Interviewer: The target is the phage gp6-like head-tail connector protein, with this sequence: MMKEEVILELLKLQLGISTSIRDKILKSKIKSSISELKNVQGLKLNPERSDHVDFVVDYAAYRYKSGDVENMPRHLQWRLHNLIMGGAQ

The starting minibinder is: QPAPERALEALLRAGNPSPRELYRVYLLFIYAGLSEEYFLRMVRRYLRARRRRGAPAEEEEEEEEQ

The two are predicted to dock like this:
């Protein structure tokens, strides 16, 4: 089970946000990012892998900044591919 | 202080901690029997204090965003 409250604080640090005003939309981006990675992209998310959590934070940050307008950029697609293939610890 | 709390303080004091590094420290908290809430409380307190002293204010917007 992914630790969404912990991920929220990590995401806020990444975005430079220190208030709770945007917590609802940030949590929504986290939940949808987790759902897409599991159900569409086939990443078996493991809450004990910090590289998985790092990717969830980066992807949620991307989606928050882009307003969900664009598909995943190529550099994130390559990181995701490597995570799925199990090439990093 | 036990290693997990000192590790967190050191990481936060260094400035821009990565999500990966912070999460590794979170796992150390859990493996040591410390709570998720204790971890979150330490992170939140530090980031608010650091924002007030060293970073430009970015978002203190009120309900107009909701």
């Amino acid at each position: 089970m992914m630790k969404e409250e912990v991920i929220l604080e990590l995401l806020k640090l990444q975005l430079g946000i220190s208030t709770s005003i945007r917590d609802k939309i940030l949590k929504s981006k986290i939940k949808s990012s987790i759902s897409e990675l599991k159900n569409v992209q086939g990443l078996k998310l493991n809450p004990e892998r910090s590289d998985h959590v790092d990717f969830v934070v980066d992807y949620a940050a991307y989606r928050y900044k882009s307003g969900d307008v664009e598909n995943m950029p190529r550099h994130l697609q390559w990181r995701l591919h490597n995570l799925i293939m199990g090439g990093a610890q | 202080q036990p290693a997990p709390e000192r590790a967190l303080e050191a990481l936060l004091r260094a400035g821009n901690p990565s999500p990966r590094e912070l999460y590794r420290v979170y796992l150390l908290f859990i493996y040591a029997g410390l709570s998720e809430e204790y971890f979150l409380r330490m992170v939140r307190r530090y980031l608010r204090a650091r924002r007030r002293r060293g970073a430009p204010a970015e978002e203190e917007e009120e309900e107009e965003e909701q």

Designer: All structures and outcomes here are computed predictions rather than measurements, and real binding may differ.

Interviewer: The first candidate changes binder Pro19 to Met, Leu40 to Arg and Arg48 to Tyr. Pro19 rests on target Gln14, Asp54 and Val57, Leu40 on target Glu5, Val6 and Glu9, and Arg48 grazes target Ser18. Is this harmful or helpful to the complex?

Designer: Neither; it is predicted to be roughly neutral, so the start remains the running best. Met19 meets target Leu10, Leu13 and Gln14, and Tyr48 leans on target Ser18. Arg40 keeps leucine's partners and adds salt bridges to both glutamates, yet the set brings no net gain.

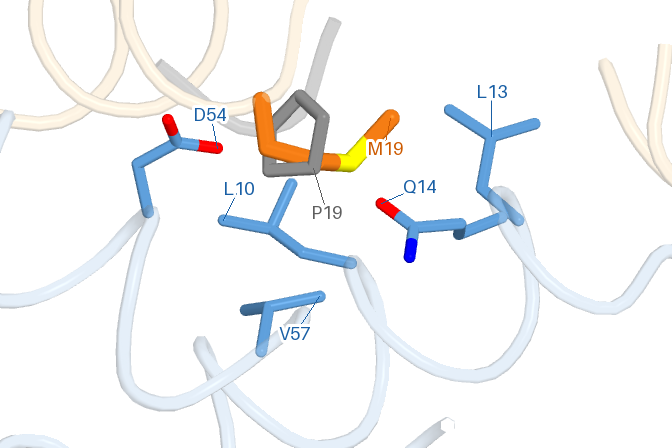
Binder Pro19 to Met, with the old side chain gray, the new one orange, and target Leu10, Leu13, Gln14, Asp54 and Val57 blue. Only one of the repeated predictions is pictured each time, with dashes for its possible hydrogen bonds; the description keeps to bonds found in a majority of the models.

Interviewer: Take binder Pro19 to His, Tyr23 to His and Glu59 to His. Tyr23, a turn from Pro19 on helix 2, touches target Val6, Leu10, Pro47, Ser50 and Val53 and hydrogen-bonds to Pro47's backbone. Glu59 touches target Ile17. Can this be regarded as beneficial?

Designer: No, it is predicted to be very detrimental. His19 hydrogen-bonds to target Gln14 and Asp54. His23 keeps the backbone bond but leaves target Val6 and Leu10, suggesting that polar contacts cannot replace nonpolar coverage there.

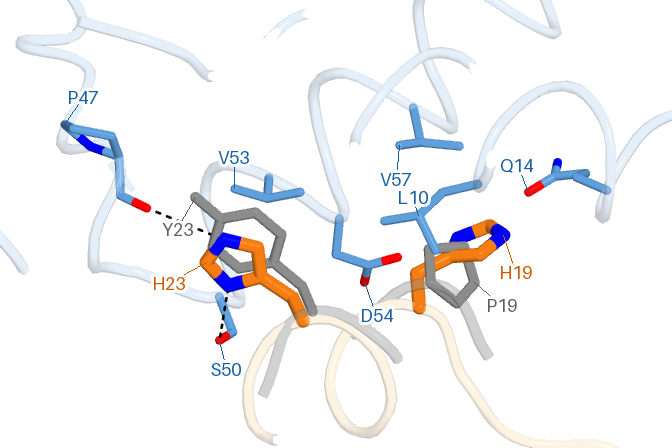
Binder Tyr23 to His and Pro19 to His, with target Leu10, Gln14, Pro47, Ser50 and Asp54.

Interviewer: In the binder's acidic tail, Glu58 brushes target Leu15 and Gly16, Glu59 meets target Ile17, and Glu60 grazes target Thr19. Say whether Glu58 to Gln, Glu59 to Gln and Glu60 to Asp hurt or help.

Designer: Neither, by prediction. None of the replacements holds a stable contact, so these tail interactions probably contribute little.

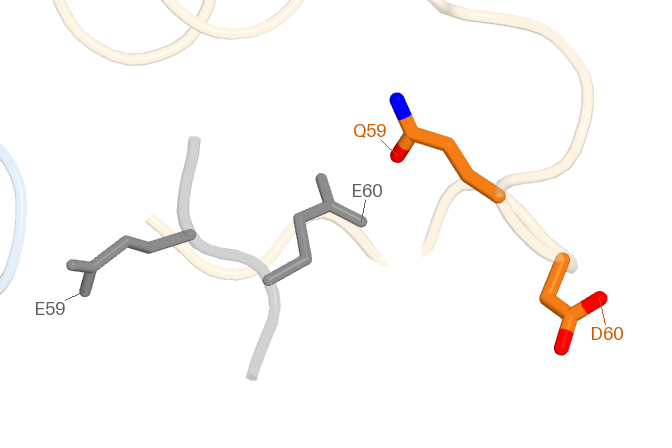
Binder Glu59 to Gln and Glu60 to Asp, with the old binder overlaid on the new pose.

Interviewer: Binder Tyr26 lies against target Lys3 and Val6, binder Glu36 against that same valine, and binder Glu62 skims target Ile21. Do Tyr26 to Trp, Glu36 to Arg and Glu62 to Leu make a weaker or stronger partner?

Designer: Much weaker, the prediction suggests. The binder cannot be placed reliably, so its new contacts are unknown. Crowding around target Val6 is only a possibility.

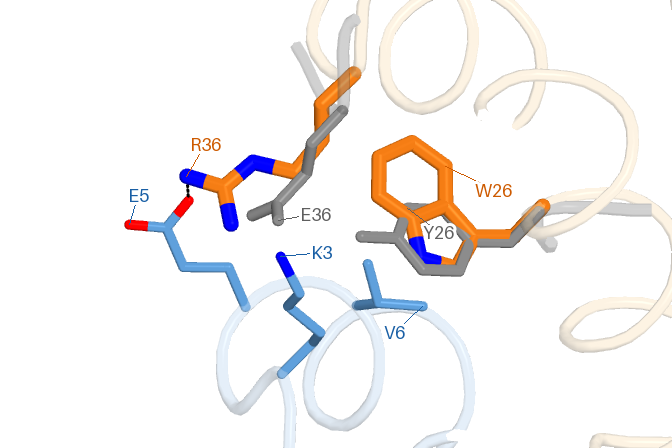
Binder Glu36 to Arg and Tyr26 to Trp, with target Lys3, Glu5 and Val6.

Interviewer: Consider binder Phe39 to His, Glu59 to Leu and Gln66 to Thr. Phe39 grazes target Val6, Glu59 touches target Ile17, and Gln66 has no regular partner. Is this a worse binder than the running best?

Designer: Yes, it is expected to bind far worse. His39 still grazes the valine, and the other two hold no contact. The contacts don't explain so large a drop.

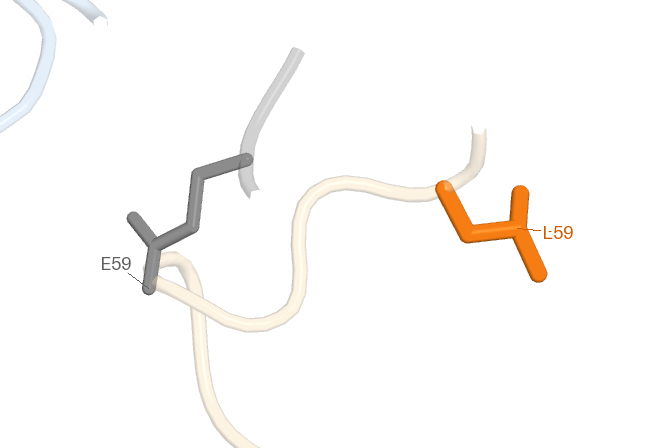
Binder Glu59 to Leu, with the old binder overlaid on the new pose.

Interviewer: Binder Tyr26, Glu36 and Leu40 all touch target Val6. Are Tyr26 to Phe, Glu36 to Gly and Leu40 to Thr harmful or helpful?

Designer: Very harmful, as modelled. Phe26 loses target Lys3, Gly36 loses target Val6, and Thr40 loses target Glu5. Coverage thins, and glycine and threonine may also loosen helix 3, since both form helices poorly.

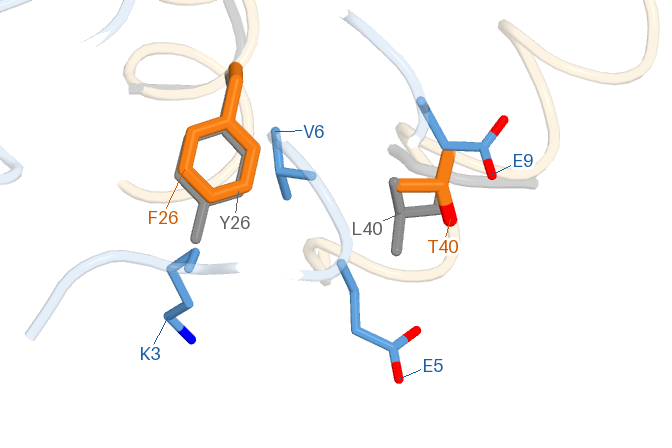
Binder Leu40 to Thr and Tyr26 to Phe, with target Lys3, Glu5, Val6 and Glu9.

Interviewer: Binder Arg44 forms a salt bridge with target Glu9, while in the binder's tail Glu62 skims target Ile21 and Gln66 is free. Are Arg44 to Lys, Glu62 to Gln and Gln66 to Trp beneficial?

Designer: No, they are predicted to be inconsequential. Lys44 still lies against target Glu9 without the salt bridge, and neither tail replacement engages. A long, positive side chain may be enough there.

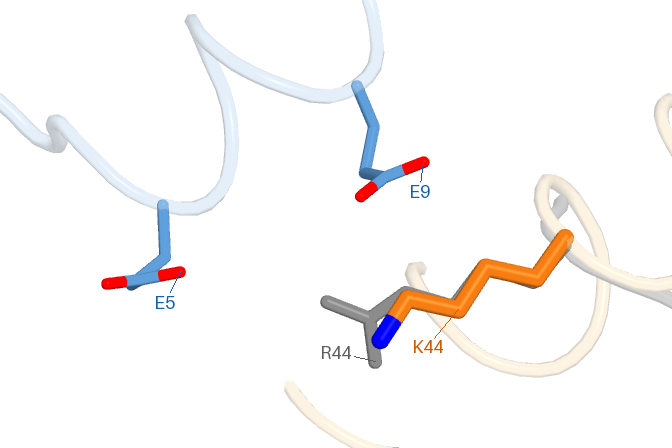
Binder Arg44 to Lys, with target Glu5 and Glu9.

Interviewer: Now binder Leu40 to Ala, Glu65 to Tyr and Gln66 to His. Leu40 spans target Glu5, Val6 and Glu9, Glu65 touches target Ile21, and Gln66 is unengaged. Does this hurt or help?

Designer: It hurts predicted binding. Ala40 reaches only target Glu9, Tyr65 brushes target Lys65, and His66 stays free. Alanine is probably too short to cover the patch.

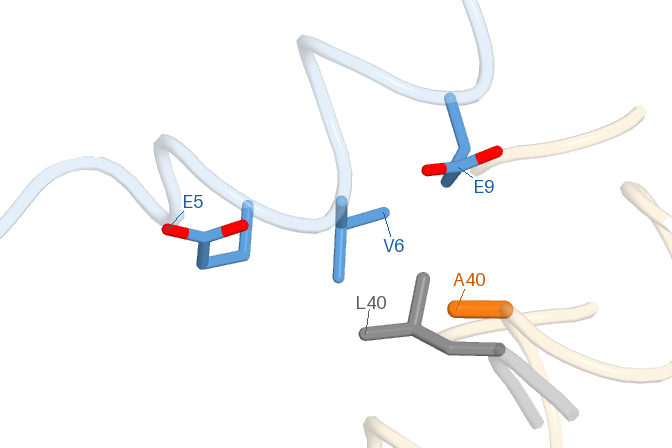
Binder Leu40 to Ala, with target Glu5, Val6 and Glu9.

Interviewer: What about binder Arg24 to Gln, Tyr31 to Asn and Arg44 to Asn? Arg24 hydrogen-bonds to target Ser50, Tyr31 grazes target Glu48, and Arg44 pairs with target Glu9. Weaker or stronger?

Designer: Weaker, it appears from the prediction. Gln24 keeps the hydrogen bond, Asn31 has no partner, and Asn44 hardly reaches target Glu9. Since lysine seems tolerated at 44, lost length or charge is a plausible cause.

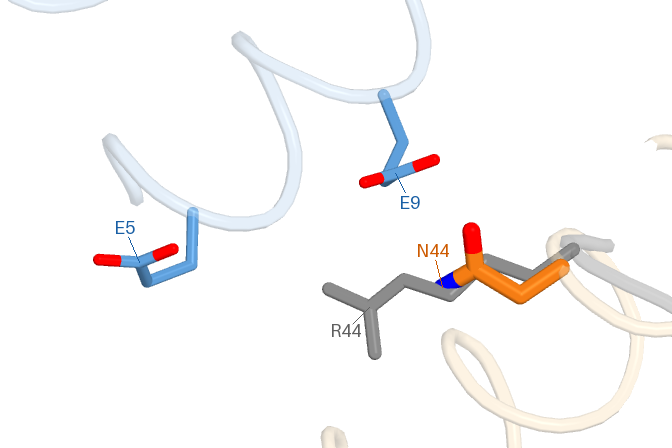
Binder Arg44 to Asn, with target Glu5 and Glu9.

Interviewer: Take binder Leu22 to Phe, Tyr23 to Met and Glu62 to Asp. Leu22 and Tyr23 share target Leu10, the tyrosine bonds to target Pro47, and Glu62 skims target Ile21. Is this worse than the running best?

Designer: Yes, its computed binding is far worse. Phe22 spreads over target Val6, Leu10 and Leu13, and Asp62 meets target Thr19. Met23 retains target Val6, Leu10 and Val53 but loses Ser50 and the Pro47 bond. Nonpolar contact alone may be insufficient at 23, though the bulkier Phe22 could share the blame.

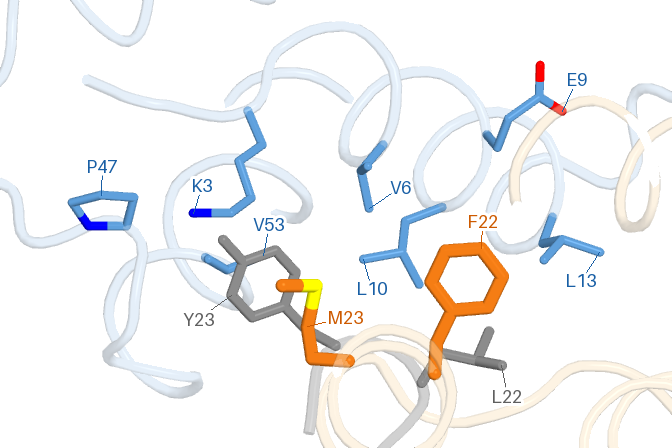
Binder Tyr23 to Met and Leu22 to Phe, with target Val6, Leu10, Leu13, Pro47 and Val53.

Interviewer: On the binder, Arg20 salt-bridges to target Asp54, Tyr23 stretches from target Val6 to Pro47, and Glu36 touches that valine. Are Arg20 to Ile, Tyr23 to Lys and Glu36 to Lys harmful or helpful?

Designer: Severely harmful in the prediction, with no trustworthy bound arrangement. Removing a salt bridge while putting a charge on a nonpolar patch could account for that.

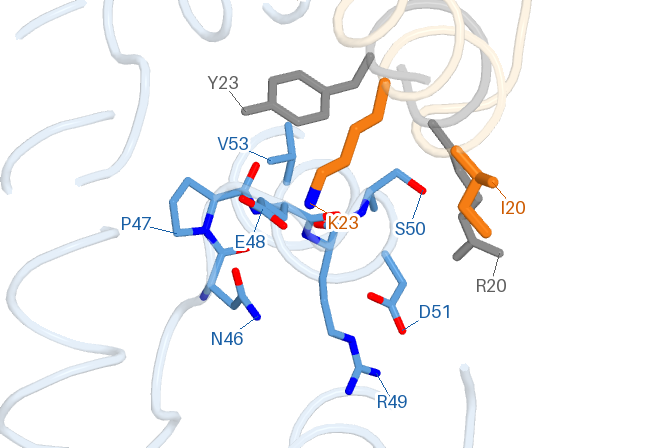
Binder Tyr23 to Lys and Arg20 to Ile, overlaid on the earlier pose, with target Pro47, Ser50, Asp51 and Val53.

Interviewer: Consider binder Tyr23 to His, Leu27 to His and Glu58 to Gln. Tyr23 covers target Val6 and Leu10, Leu27 rests on target Glu48, and Glu58 brushes target Leu15 and Gly16. Is that beneficial?

Designer: No, it is expected to be highly detrimental. His27 hydrogen-bonds to target Glu48, His23 to target Pro47 and Ser50, and Gln58 is free. Histidine at 23 again misses target Val6 and Leu10, which suggests tyrosine's larger ring matters.

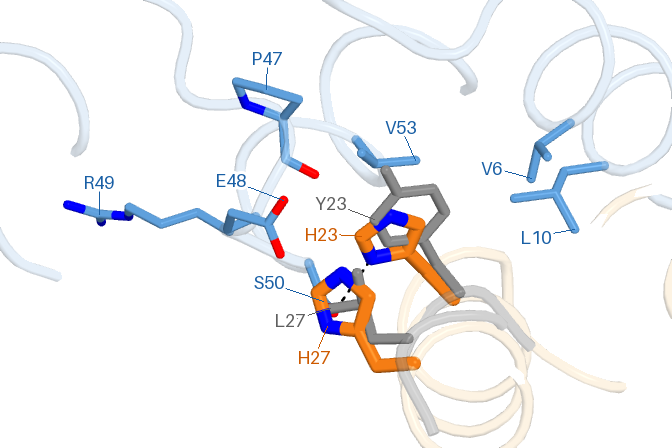
Binder Tyr23 to His and Leu27 to His, with target Val6, Leu10, Pro47, Glu48 and Ser50.

Interviewer: Now binder Leu40 to Ala, Glu60 to Ala and Glu62 to Asp. The leucine covers target Glu5, Val6 and Glu9, and the tail residues graze target Thr19 and Ile21. Do these edits hurt or help?

Designer: They hurt, as modelled. Ala40 scarcely reaches target Glu9, and both tail contacts vanish. Two setbacks sharing this alanine suggest that position 40 needs reach.

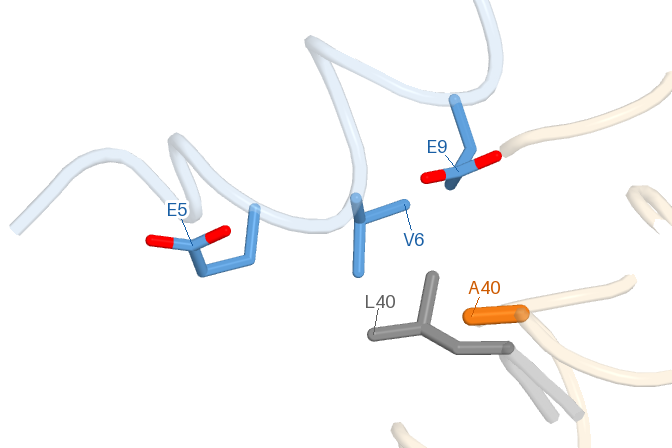
Binder Leu40 to Ala, beside target Glu5, Val6 and Glu9.

Interviewer: Take binder Ser18 to Thr, Pro19 to Val and Tyr31 to Arg. That serine has no stable contact, Pro19 rests on target Gln14, Asp54 and Val57, and Tyr31 grazes target Glu48. Is this a weaker or stronger partner?

Designer: Stronger, by prediction, and all three edits enter the running best. Val19 trades target Gln14 for Leu10, Thr18 brushes target Leu13, and Arg31 has no partner. Valine may suit the nonpolar surface of target Leu10 and Val57, but its effect is not isolated.

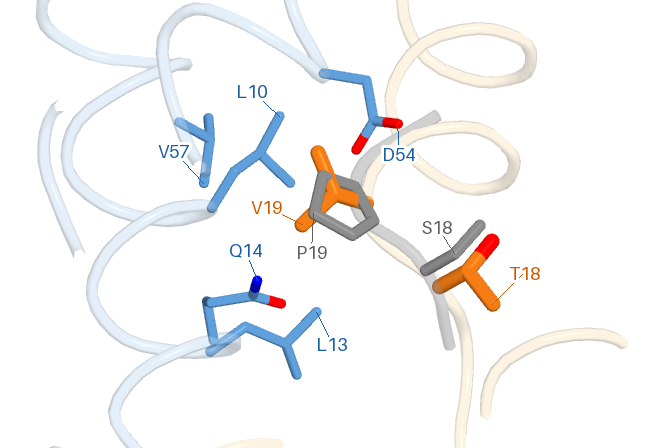
Binder Pro19 to Val and Ser18 to Thr, with target Leu10, Leu13, Gln14, Asp54 and Val57.

Interviewer: In that design, binder Ile30 and Glu58 hold no target contact, and Glu59 only skims target Gly16. Is the binder worse after Ile30 to Ala, Glu58 to Asp and Glu59 to Ala?

Designer: No, it is predicted to bind better, so these edits carry forward too. Asp58 grazes target Gly16, and neither alanine engages. Binder Leu47 gains target Lys12, while binder Val19 loses target Asp54. These small shifts don't clearly explain the gain.

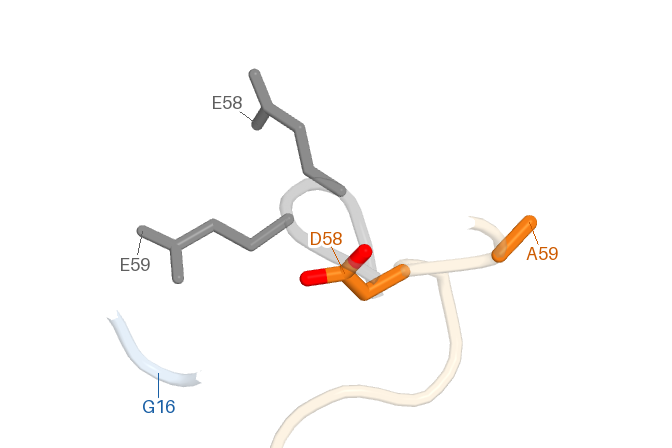
Binder Glu58 to Asp and Glu59 to Ala near target Gly16, with the old binder overlaid on the new pose.

Interviewer: Binder Leu28, Glu60 and Glu63 have no lasting target contacts. Are Leu28 to Arg, Glu60 to Ala and Glu63 to Ala harmful or helpful?

Designer: Neither; the computed effect is roughly neutral, and the running best stands. Binder Glu65 picks up target Ile21, but the edited residues stay off the interface, probably why little changes.

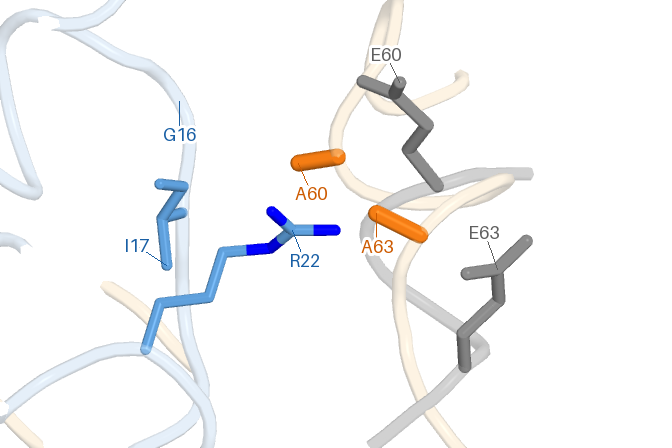
Binder Glu60 to Ala and Glu63 to Ala, with target Gly16, Ile17 and Arg22 and the old binder overlaid on the new pose.

Interviewer: Consider binder Arg20 to Gln, Glu36 to Phe and Glu64 to Phe. Arg20 touches target Asp51 and pairs with Asp54, Glu36 meets target Val6, and Glu64 is free. Can this be regarded as beneficial?

Designer: No, it is predicted to be strongly detrimental. Gln20 hydrogen-bonds to target Ser50 but lacks the salt bridge, Phe36 touches target Val6 and Glu9, and Phe64 stays free. The binder shifts, and its Leu22, Tyr26 and Leu40 lose target Leu10, Lys3 and Glu5 respectively. Lost charge at 20 or added bulk at 36 could be responsible.

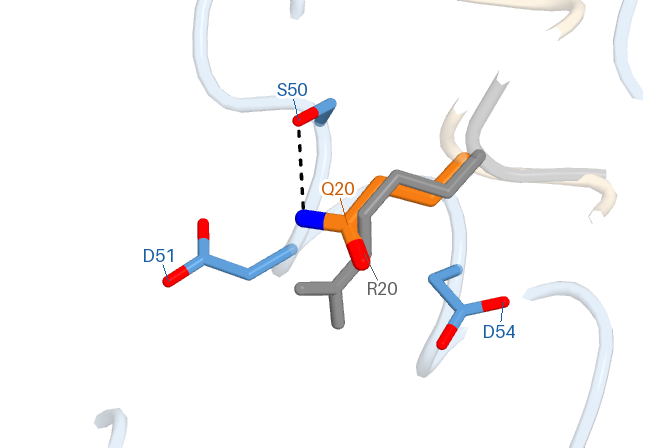
Binder Arg20 to Gln, with target Ser50, Asp51 and Asp54.

Interviewer: Which design is best overall?

Designer: The one carrying Ser18 to Thr, Pro19 to Val, Ile30 to Ala, Tyr31 to Arg, Glu58 to Asp and Glu59 to Ala. It is predicted to bind far better than the start, with a confidently modelled interface. Its sequence is: QPAPERALEALLRAGNPTVRELYRVYLLFARAGLSEEYFLRMVRRYLRARRRRGAPADAEEEEEEQ

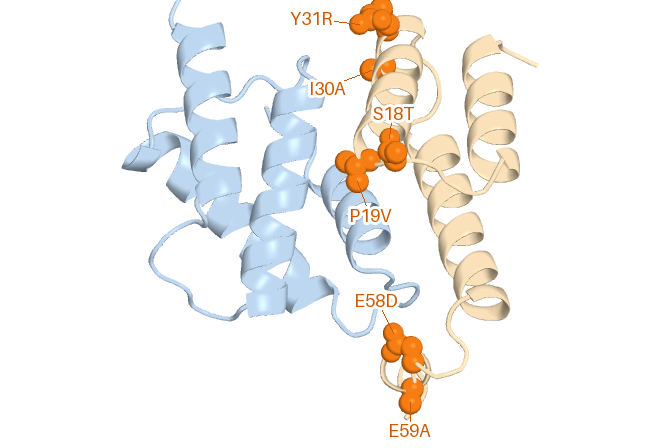
The whole final complex, with the target pale blue, the binder pale orange and side chains that differ from the start as orange spheres.

Interviewer: What does this target want from a binder?

Designer: The predictions favor binder helices 2 and 3 covering target Val6, Leu10 and Leu13, flanked by positive side chains that meet the target's acids. Because edits come in groups, each preference is an inference.

On helix 2, they favor tyrosine at 23, combining a ring for nonpolar contact with a hydrogen bond to target Pro47. Valine suits 19, against target Leu10 and Val57, and arginine suits 20, opposite target Asp54. Binder Leu22, Tyr26 and Leu27 complete that face.

On helix 3, they favor keeping Phe39 and Glu36, with a long side chain such as leucine or arginine at 40, and arginine or lysine at 44 facing target Glu9. Binder Tyr46 and Leu47 cover target Leu13, while the tail's contacts seem dispensable. The predictions argue against replacing Tyr23, removing the charge at 20, shortening 40 or 44, and giving up nonpolar coverage for extra hydrogen bonds.